The target was a Mor transcription activator domain-containing protein from Nostocaceae, possibly one domain of it: MENSDISEVLPKTLKELNKLIGLDATLSLVERFGGSALYIPKSIKEGHKLSYLAYEHIELLVREFAGTFIYIPLCRAMEKSARNQQIAEKRQSGTIDALAKEFNLSRRYIWHLLKKEKDNNASEVND

The starting design was a 76-residue minibinder: QKIKKRLARKILKEFQKSAEEVFKFIDKHSKDEEEKKALDDMVDQIFETAFDQFQEFLKELGLELDDEEDFEEEDQ

Predicted starting complex, target first:
Amino acid sequence: MENSDISEVLPKTLKELNKLIGLDATLSLVERFGGSALYIPKSIKEGHKLSYLAYEHIELLVREFAGTFIYIPLCRAMEKSARNQQIAEKRQSGTIDALAKEFNLSRRYIWHLLKKEKDNNASEVND
Amino acid sequence: QKIKKRLARKILKEFQKSAEEVFKFIDKHSKDEEEKKALDDMVDQIFETAFDQFQEFLKELGLELDDEEDFEEEDQ
Repeated sequence: MENSDISEVLPKTLKELNKLIGLDATLSLVERFGGSALYIPKSIKEGHKLSYLAYEHIELLVREFAGTFIYIPLCRAMEKSARNQQIAEKRQSGTIDALAKEFNLSRRYIWHLLKKEKDNNASEVND
Repeated sequence: QKIKKRLARKILKEFQKSAEEVFKFIDKHSKDEEEKKALDDMVDQIFETAFDQFQEFLKELGLELDDEEDFEEEDQ
């Protein structure tokens, strides 16, 4: 359920894909085709750009979308979420100055992100 | 630049409508499964080729199609 935060910020089209083929396959489509529209053929041939997907996912896509175009958005909320997660993970081994330099963000913004992550995890961490 | 993005989205929607209507026609009027498959394959090739060319044309114009606008602003 940790990745459910990503599904909450997905655009409508990606939420539909997530329900159909799952989050991992949906994210792979964003990685490969983000920012473009994608034609789903009635039959996906060997060597087609979608043939990398597992057969069951291909079958579901064809059944739902064959003969249509789906827009695969460049999901900026997903990019921000992944970036922020990396910043939080690397905080354990780096300074705020180093993080600001690596991610090309201000120190204040790095501190803000880390405080926001801390507030989200403040369930019963001493006080 | 806004009008070009709106036109591109309009063209994509019209492509989608055309593909849906063409495949409905094939499904309704094909005599058997062999004819349906042959016509589906030809139409797939036509629409995918046209769509790929359209996408290349958008890239040459420097246009990006966003499904949703990112209306969350960066912190200052």

The site centred on target strands carrying A37, Y39, F69 and Y71, bordered by loops and helices rich in lysine and arginine. Two binder helices lay across it, with F15, F47 and F51 gathered around target F69 and with D44, E48 and D52 facing the target segment from Y39 to K49. An acidic binder tail reached target Y71, R76 and K80. All structures and outcomes described here were predicted by computation, and none was measured. Each candidate carried substitutions in the binder and was compared with the incumbent, the best design up to that point.

Q16N, in the first helix, was expected to reduce affinity. The glutamine had rested on target T68, whereas the shorter asparagine lay against target F69 and hydrogen-bonded to its backbone. The binder moved, and although its F71 reached target R108, E48 left target Y39 and D66 lost a backbone hydrogen bond to target Y71. Those losses may have outweighed the new bond.

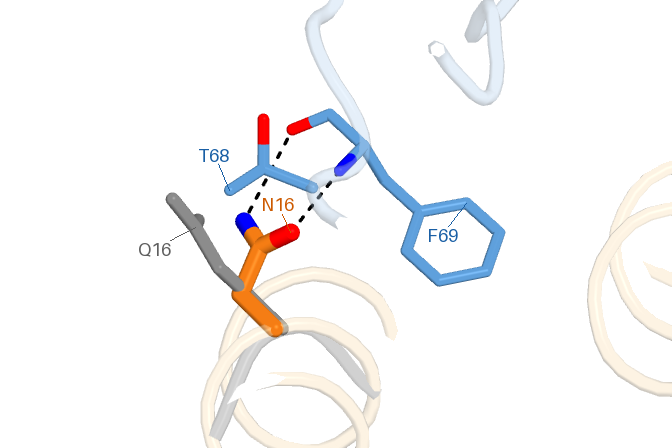
Q16N beside target T68 and F69, with the old side chain in gray, the new one in orange and target residues in blue. The close-ups each come from a single predicted structure, whose polar contacts are dashed; the text follows the consensus of the predictions, so the two can differ.

D44W, in the second helix, gave a far poorer predicted binder. The aspartate had fitted against target Y39, P41 and K42, hydrogen-bonding to the tyrosine and to the backbone of K42 and S43. With tryptophan, the binder could not be placed reliably. A bulky indole cannot accept hydrogen bonds as a carboxylate does, and probably did not fit this polar niche.

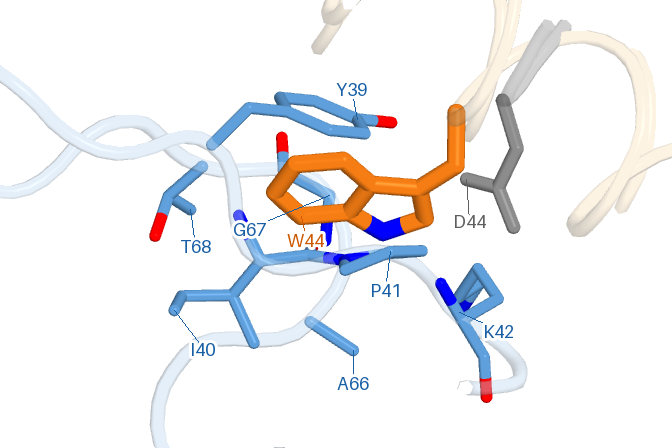
D44W laid onto the earlier pose, near target Y39, P41 and K42.

E72R left predicted affinity essentially unchanged. Neither glutamate nor arginine at this tail position held a steady contact with the target, which may be why the charge reversal mattered little even though the binder settled differently. The starting design remained the incumbent.

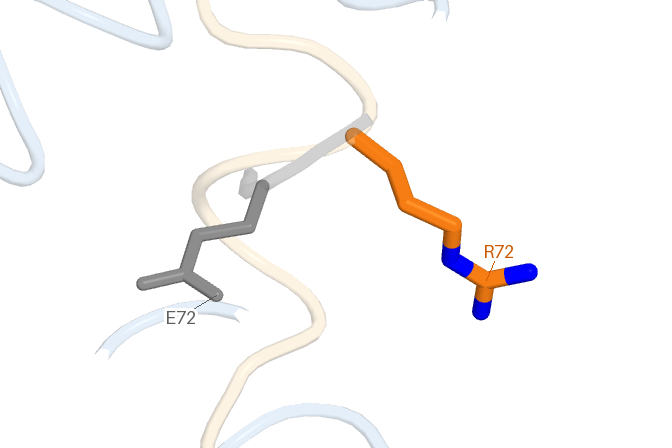
E72R, with no target residue close enough to be drawn.

Q16Y/E48F/D75S was expected to be a weaker binder. No dependable model of the complex emerged. Q16 had touched target T68, E48 had lain against target Y39 and H48 with a hydrogen bond to the histidine, and D75 had no lasting partner. Phenylalanine could not reproduce that hydrogen bond, but its share of the effect could not be separated from the others.

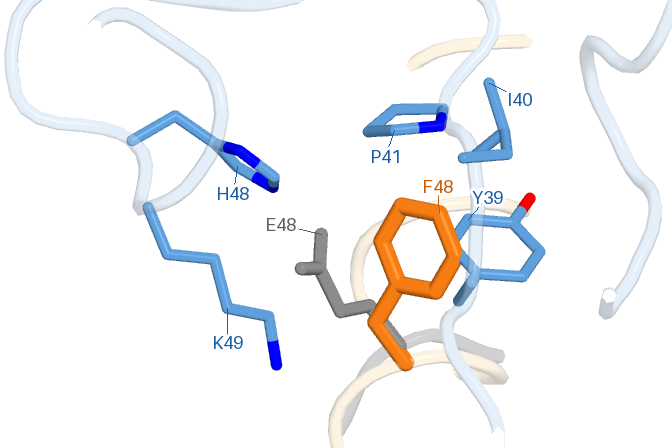
E48F laid onto the earlier pose, near target Y39, H48 and K49.

For D44W/D67Y/D75Q, the expected reduction in affinity was large. The binding arrangement was again uncertain. Neither D67 nor D75 had engaged the target steadily, and D44W had behaved this way alone, so the tryptophan was probably sufficient to explain the result. The tail substitutions did not rescue it.

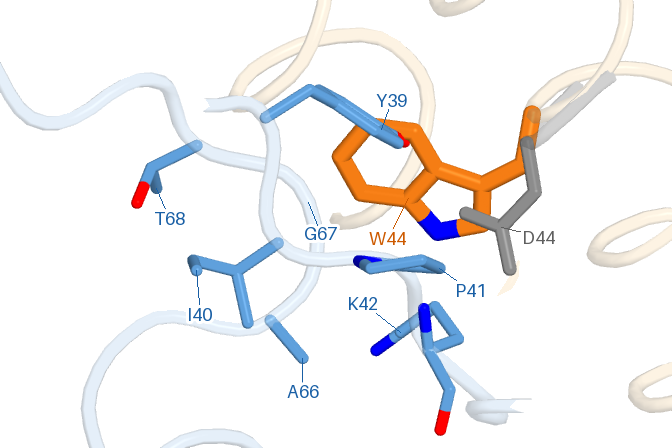
D44W from D44W/D67Y/D75Q laid onto the earlier pose, near target Y39, P41 and K42.

V43L was neither a better nor a poorer predicted binder. This second-helix position had no persistent target contact with either aliphatic side chain. A repositioning brought binder E20 against target T68 and let D40 form a salt bridge with target K42, without net benefit, and the substitution was not kept.

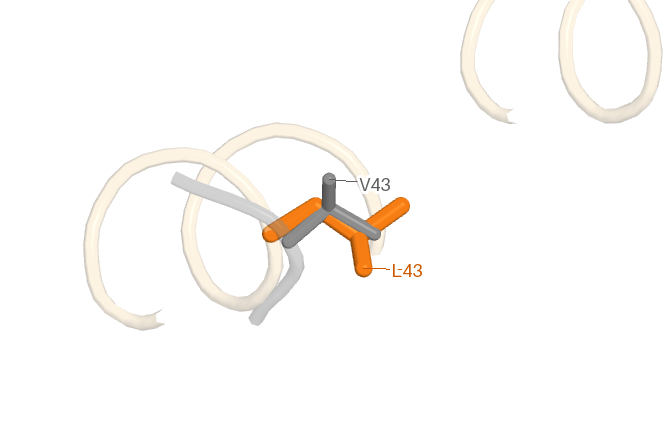
V43L, with no target residue near enough to appear.

F51A was expected to enhance affinity greatly. The phenylalanine, on the second helix, had pressed against target A37 and F69, and alanine retained only the contact with F69. The binder reseated itself, with F54 taking over at target A37, K37 hydrogen-bonding to target S43 and E64 reaching target L74, although D66 lost its backbone bond to target Y71. The large ring had plausibly kept the helix from settling against the strands, so that a smaller side chain improved the overall fit. This candidate became the incumbent.

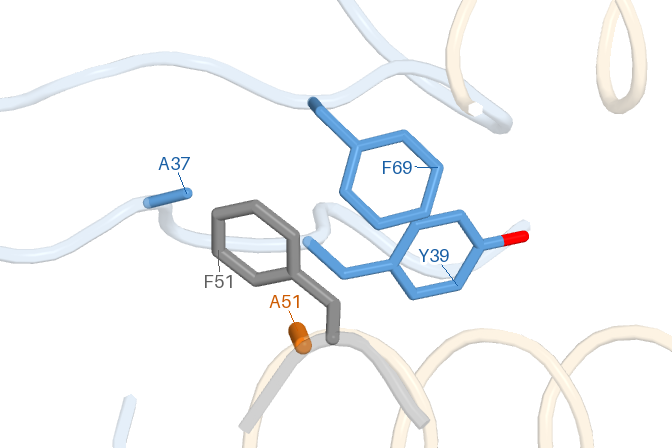
F51A with target A37, Y39 and F69.

Q16L/K37R/E48S was a much poorer predicted binder. In the new incumbent, Q16 hydrogen-bonded to the backbone of target F69, K37 bonded to target S43 while lying near the like-charged K45, and E48 engaged target H48 and K49. The variant had no well-defined placement. Leucine cannot make a side-chain hydrogen bond and serine cannot form a salt bridge, but no single substitution could be blamed.

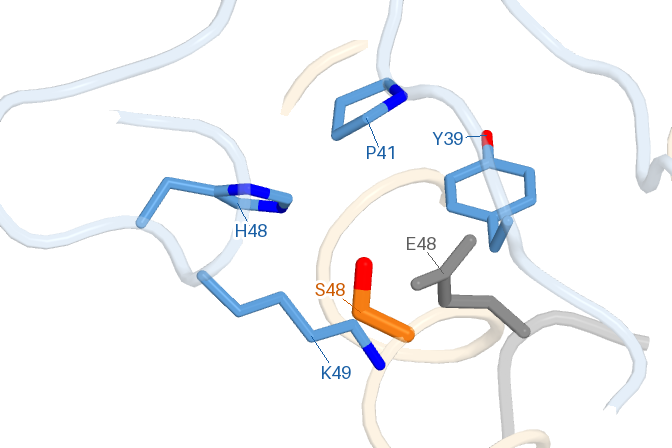
E48S with target Y39, P41, H48 and K49.

Q16N/E64Y/E69L was expected to be a stronger binder. N16 kept the glutamine's contacts with target F69. In the tail, Y64 stayed against target L74 but gave up the salt bridge to target R76, while L69 met target K80, whose long aliphatic stem can accommodate a leucine. Binder D66 gained hydrogen bonds to target Y71 and the backbone of L74, plus contact with P73, although D67 lost a backbone bond to target K116.

A better-seated tail was a reasonable explanation, though no substitution was isolated. Q16N had been unfavorable alone in the starting design, so here it was either helped by its new context or carried by its companions. All three passed into the new incumbent.

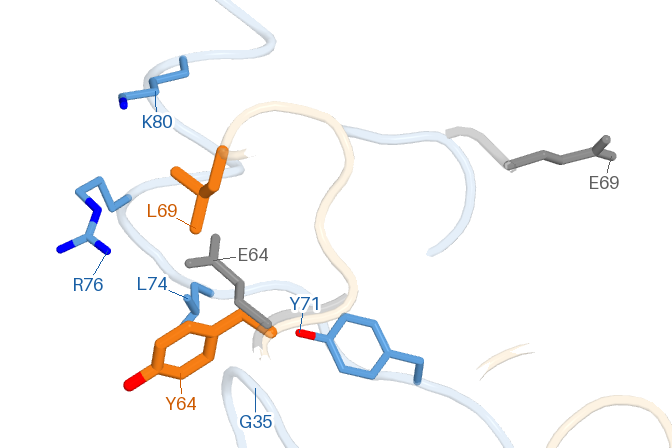
E64Y and E69L with target G35, Y71, L74, R76 and K80.

A51Q/E68D/F71Y was expected to reduce affinity sharply. Q51 exchanged the alanine's contact with target F69 for contacts with L38 and Y39, including a hydrogen bond to the Y39 backbone. The shorter D68 no longer reached target K80, while binder Y71 preserved the phenylalanine's contacts with target Y109 and H112. As the binder moved, E48 lost its salt bridge and D66 released target Y71 and P73. The result was consistent with a preference for a small residue at position 51, though the tail changes may also have contributed.

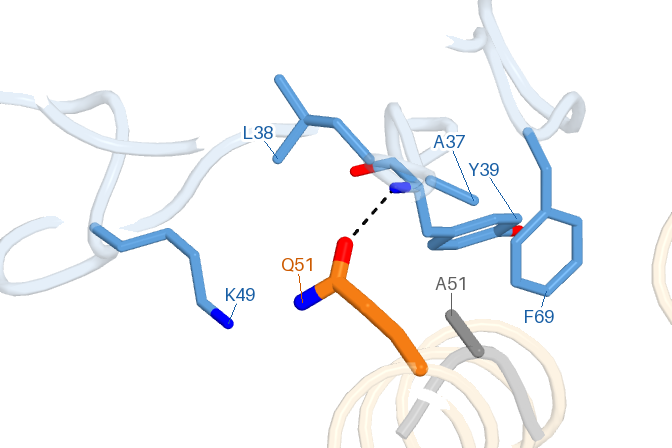
A51Q with target A37, L38, Y39, K49 and F69.

F15M made no appreciable difference to predicted affinity. Methionine lay against target F69 as phenylalanine had, suggesting that a flexible hydrophobic side chain could stand in for the ring at this first-helix position. The incumbent kept F15.

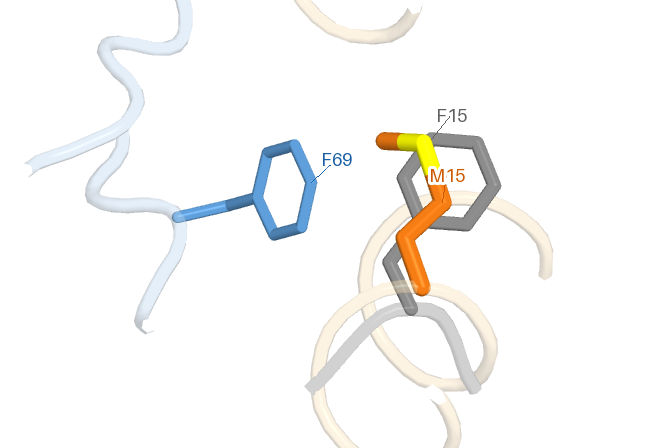
F15M next to target F69.

With D52N, predicted affinity also held about level. The salt bridge from the second helix to target K49 became a hydrogen bond to the same lysine, and binder L69 picked up a contact with target R76. A neutral polar partner seemed adequate here, but offered no reason to replace the incumbent.

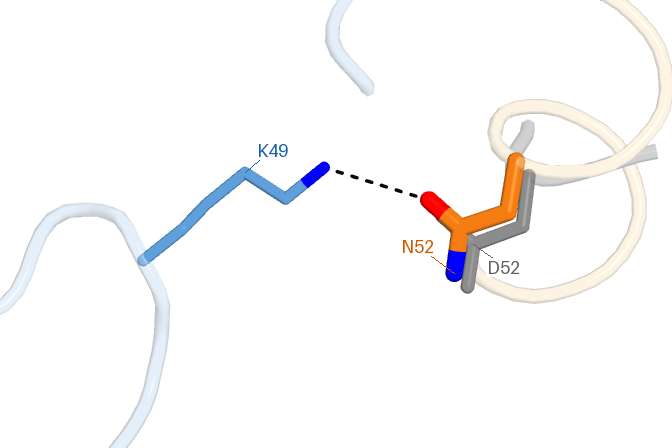
D52N next to target K49.

F47I was expected to be a far weaker binder. Isoleucine still touched target Y39 and F69, but the binder shifted, so that D44 no longer rested on Y39 and F54 left target A37. New contacts, including L12 with target A37 and a backbone hydrogen bond between L65 and target G35, did not compensate. A flat ring probably filled the space by the two target aromatics better than a short, branched side chain.

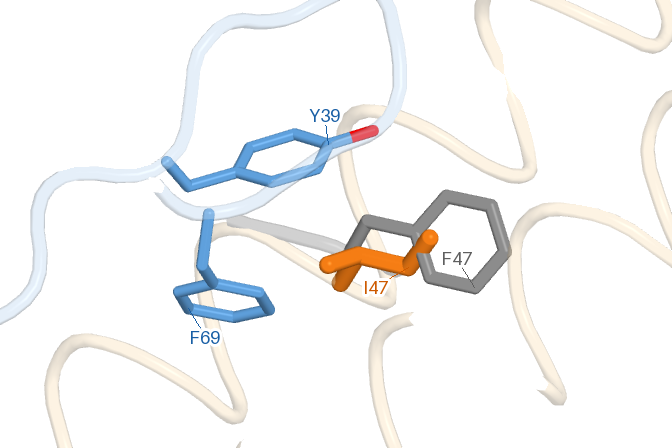
F47I with target Y39 and F69.

L12K/D52Y/L69Y yielded a much poorer predicted binder. K12, in the first helix, kept the leucine's contact with target F69 and added I70, but brought a charge to a hydrophobic patch. Y52 lost the link to target K49, and Y69 lost that to target K80. Despite some new packing elsewhere, F47 also left target F69 and E48 lost its salt bridge. With several regions disturbed together, the cause could not be narrowed down.

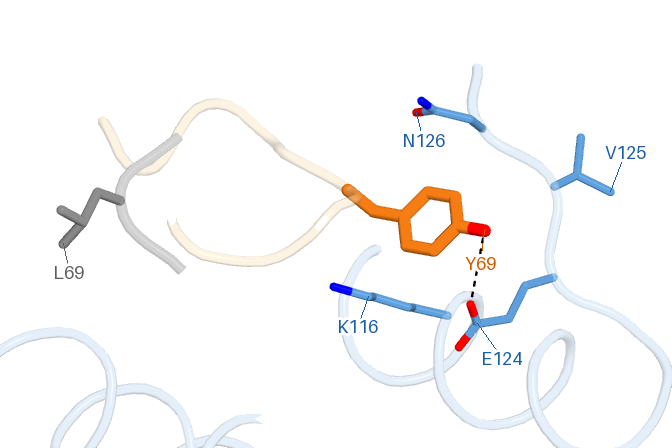
L69Y with target K116, E124, V125 and N126.

E68V was expected to reduce affinity. The glutamate had lain along target K80, whereas valine found no steady partner. The binder rearranged, gaining a contact between L58 and target S36 but losing those of Y64 with target L74 and L65 with target Y71. A long acidic side chain at this position may have helped hold the neighboring tail in place.

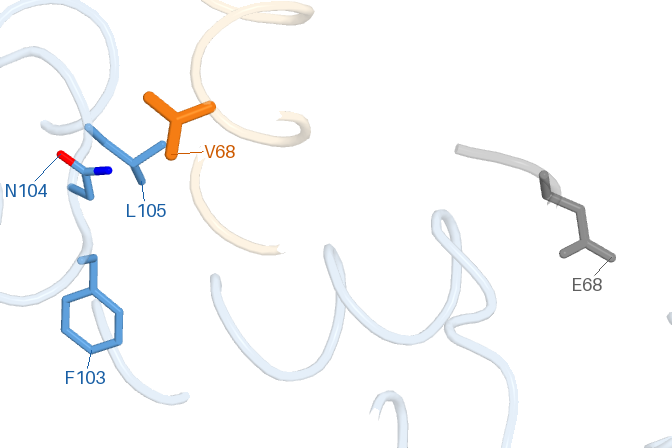
E68V with target F103, N104 and L105.

A weaker binder was predicted for F47Y/D66Y/E72W. Y47 kept the contacts with target Y39 and F69, and W72 reached target P11, where the glutamate had only grazed target Y109. Y66, however, retained none of the aspartate's interactions with target Y71, P73, L74 and A77. In the altered arrangement, Y64 and the L65 backbone also lost their holds. Release of the tail was a likely cause, although D66Y was not tested alone.

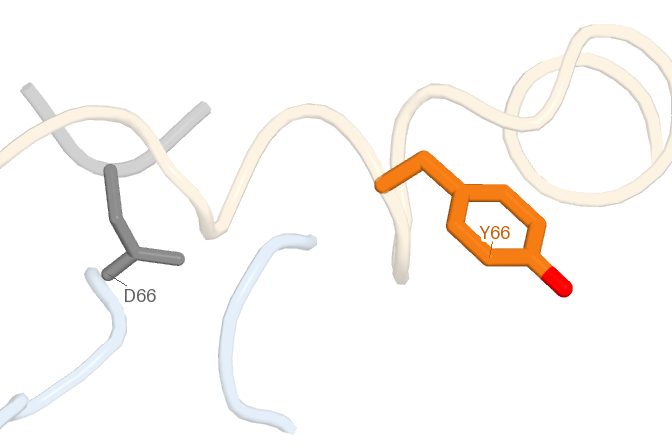
D66Y, with no target residue close enough to be shown.

F23R/E48N/E68R was expected to lower affinity severely. The model gave no trustworthy docking arrangement. F23 had rested on target K42 and G67, E48 had paired with target H48 and K49, and E68 had touched target K80. Together the substitutions removed acidic groups and added positive charge at positions facing lysines, so repulsion was a plausible but unproven explanation.

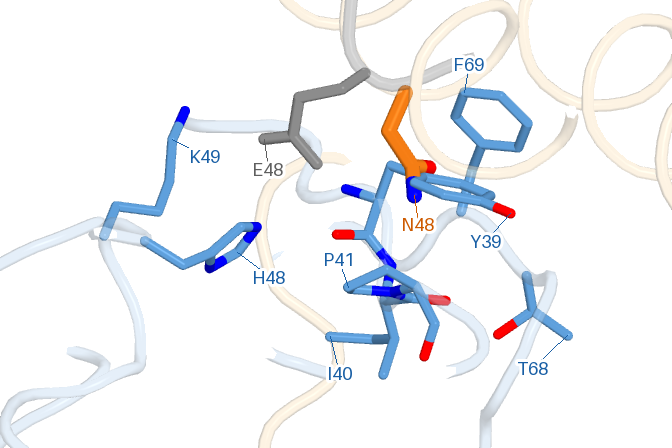
E48N laid onto the earlier pose, near target Y39, H48 and K49.

F23Y, in the first helix, was a poorer predicted binder. Tyrosine kept the contacts with target K42 and G67 and added a hydrogen bond to target Y39, so the contacts did not explain the decline. One possibility was that the hydroxyl cost more to strip of water than its new bond returned.

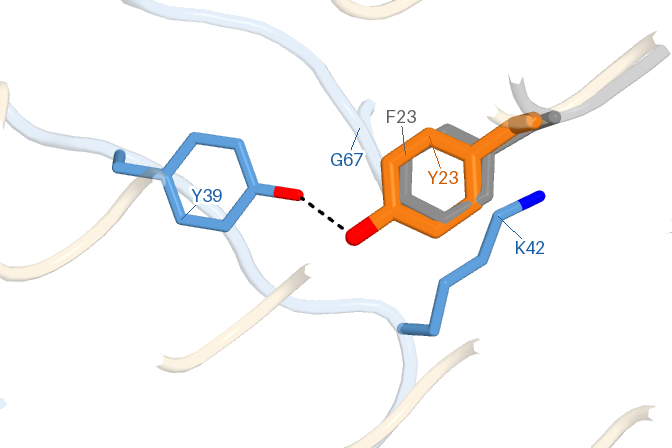
F23Y with target Y39, K42 and G67.

L12A was expected to weaken binding. Leucine had covered target F69, whereas alanine lay against target Y71 and hydrogen-bonded to it through the backbone. The binder moved, and although D44 gained a bond to the backbone of target S43, both L65 and D66 lost their hydrogen bonds to target Y71. The leucine's bulk probably helped position the first helix and, indirectly, the tail.

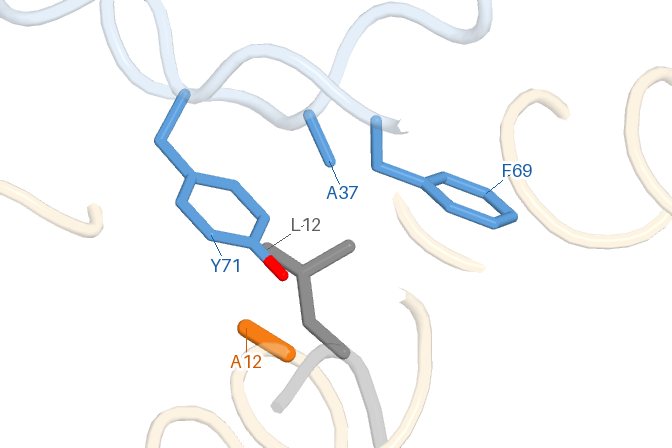
L12A with target A37, F69 and Y71.

The best design overall carried Q16N/F51A/E64Y/E69L. It was a far better predicted binder than the starting design, and its interface was modelled with confidence.

Its sequence was: QKIKKRLARKILKEFNKSAEEVFKFIDKHSKDEEEKKALDDMVDQIFETAADQFQEFLKELGLYLDDELDFEEEDQ

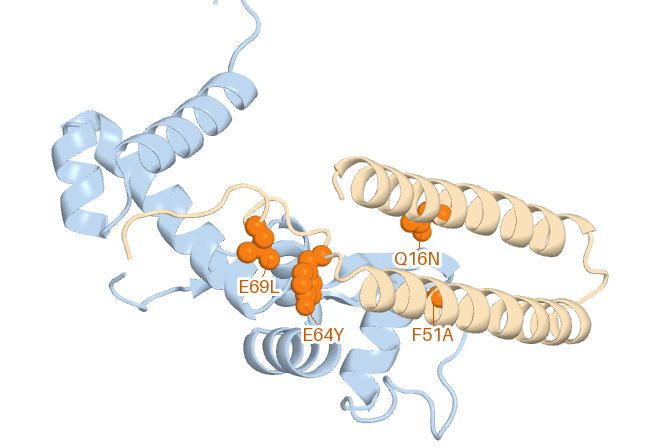
The whole final complex, with the target in pale blue, the binder in pale orange and the side chains that differ from the start as orange spheres.

The predictions favored a closely fitted hydrophobic cover for target F69 and Y39. On the binder, this meant leucine at 12, phenylalanine or methionine at 15, an aromatic ring at 47 and a small residue at 51, with F54 resting on target A37. Alanine at 51 was the only single substitution expected to enhance affinity. Beside this core, an amide at 16 bonded to the backbone of target F69, and phenylalanine was preferred to tyrosine at 23.

Along the target's basic edge, the predictions favored binder D44 at Y39 and K42, and either aspartate or asparagine at 52 opposite K49. Every candidate that replaced E48 fared worse, though always alongside other substitutions. The favored tail followed target Y71, L74 and K80 through binder Y64, L65, D66, E68 and L69, with only E68 tested alone.

The predictions argued against bulk at binder positions 44 and 51, against trimming 12 or 47, and, less certainly, against positive charge facing the target's lysines. An added hydrogen bond was no guarantee of improvement when the surrounding fit did not benefit.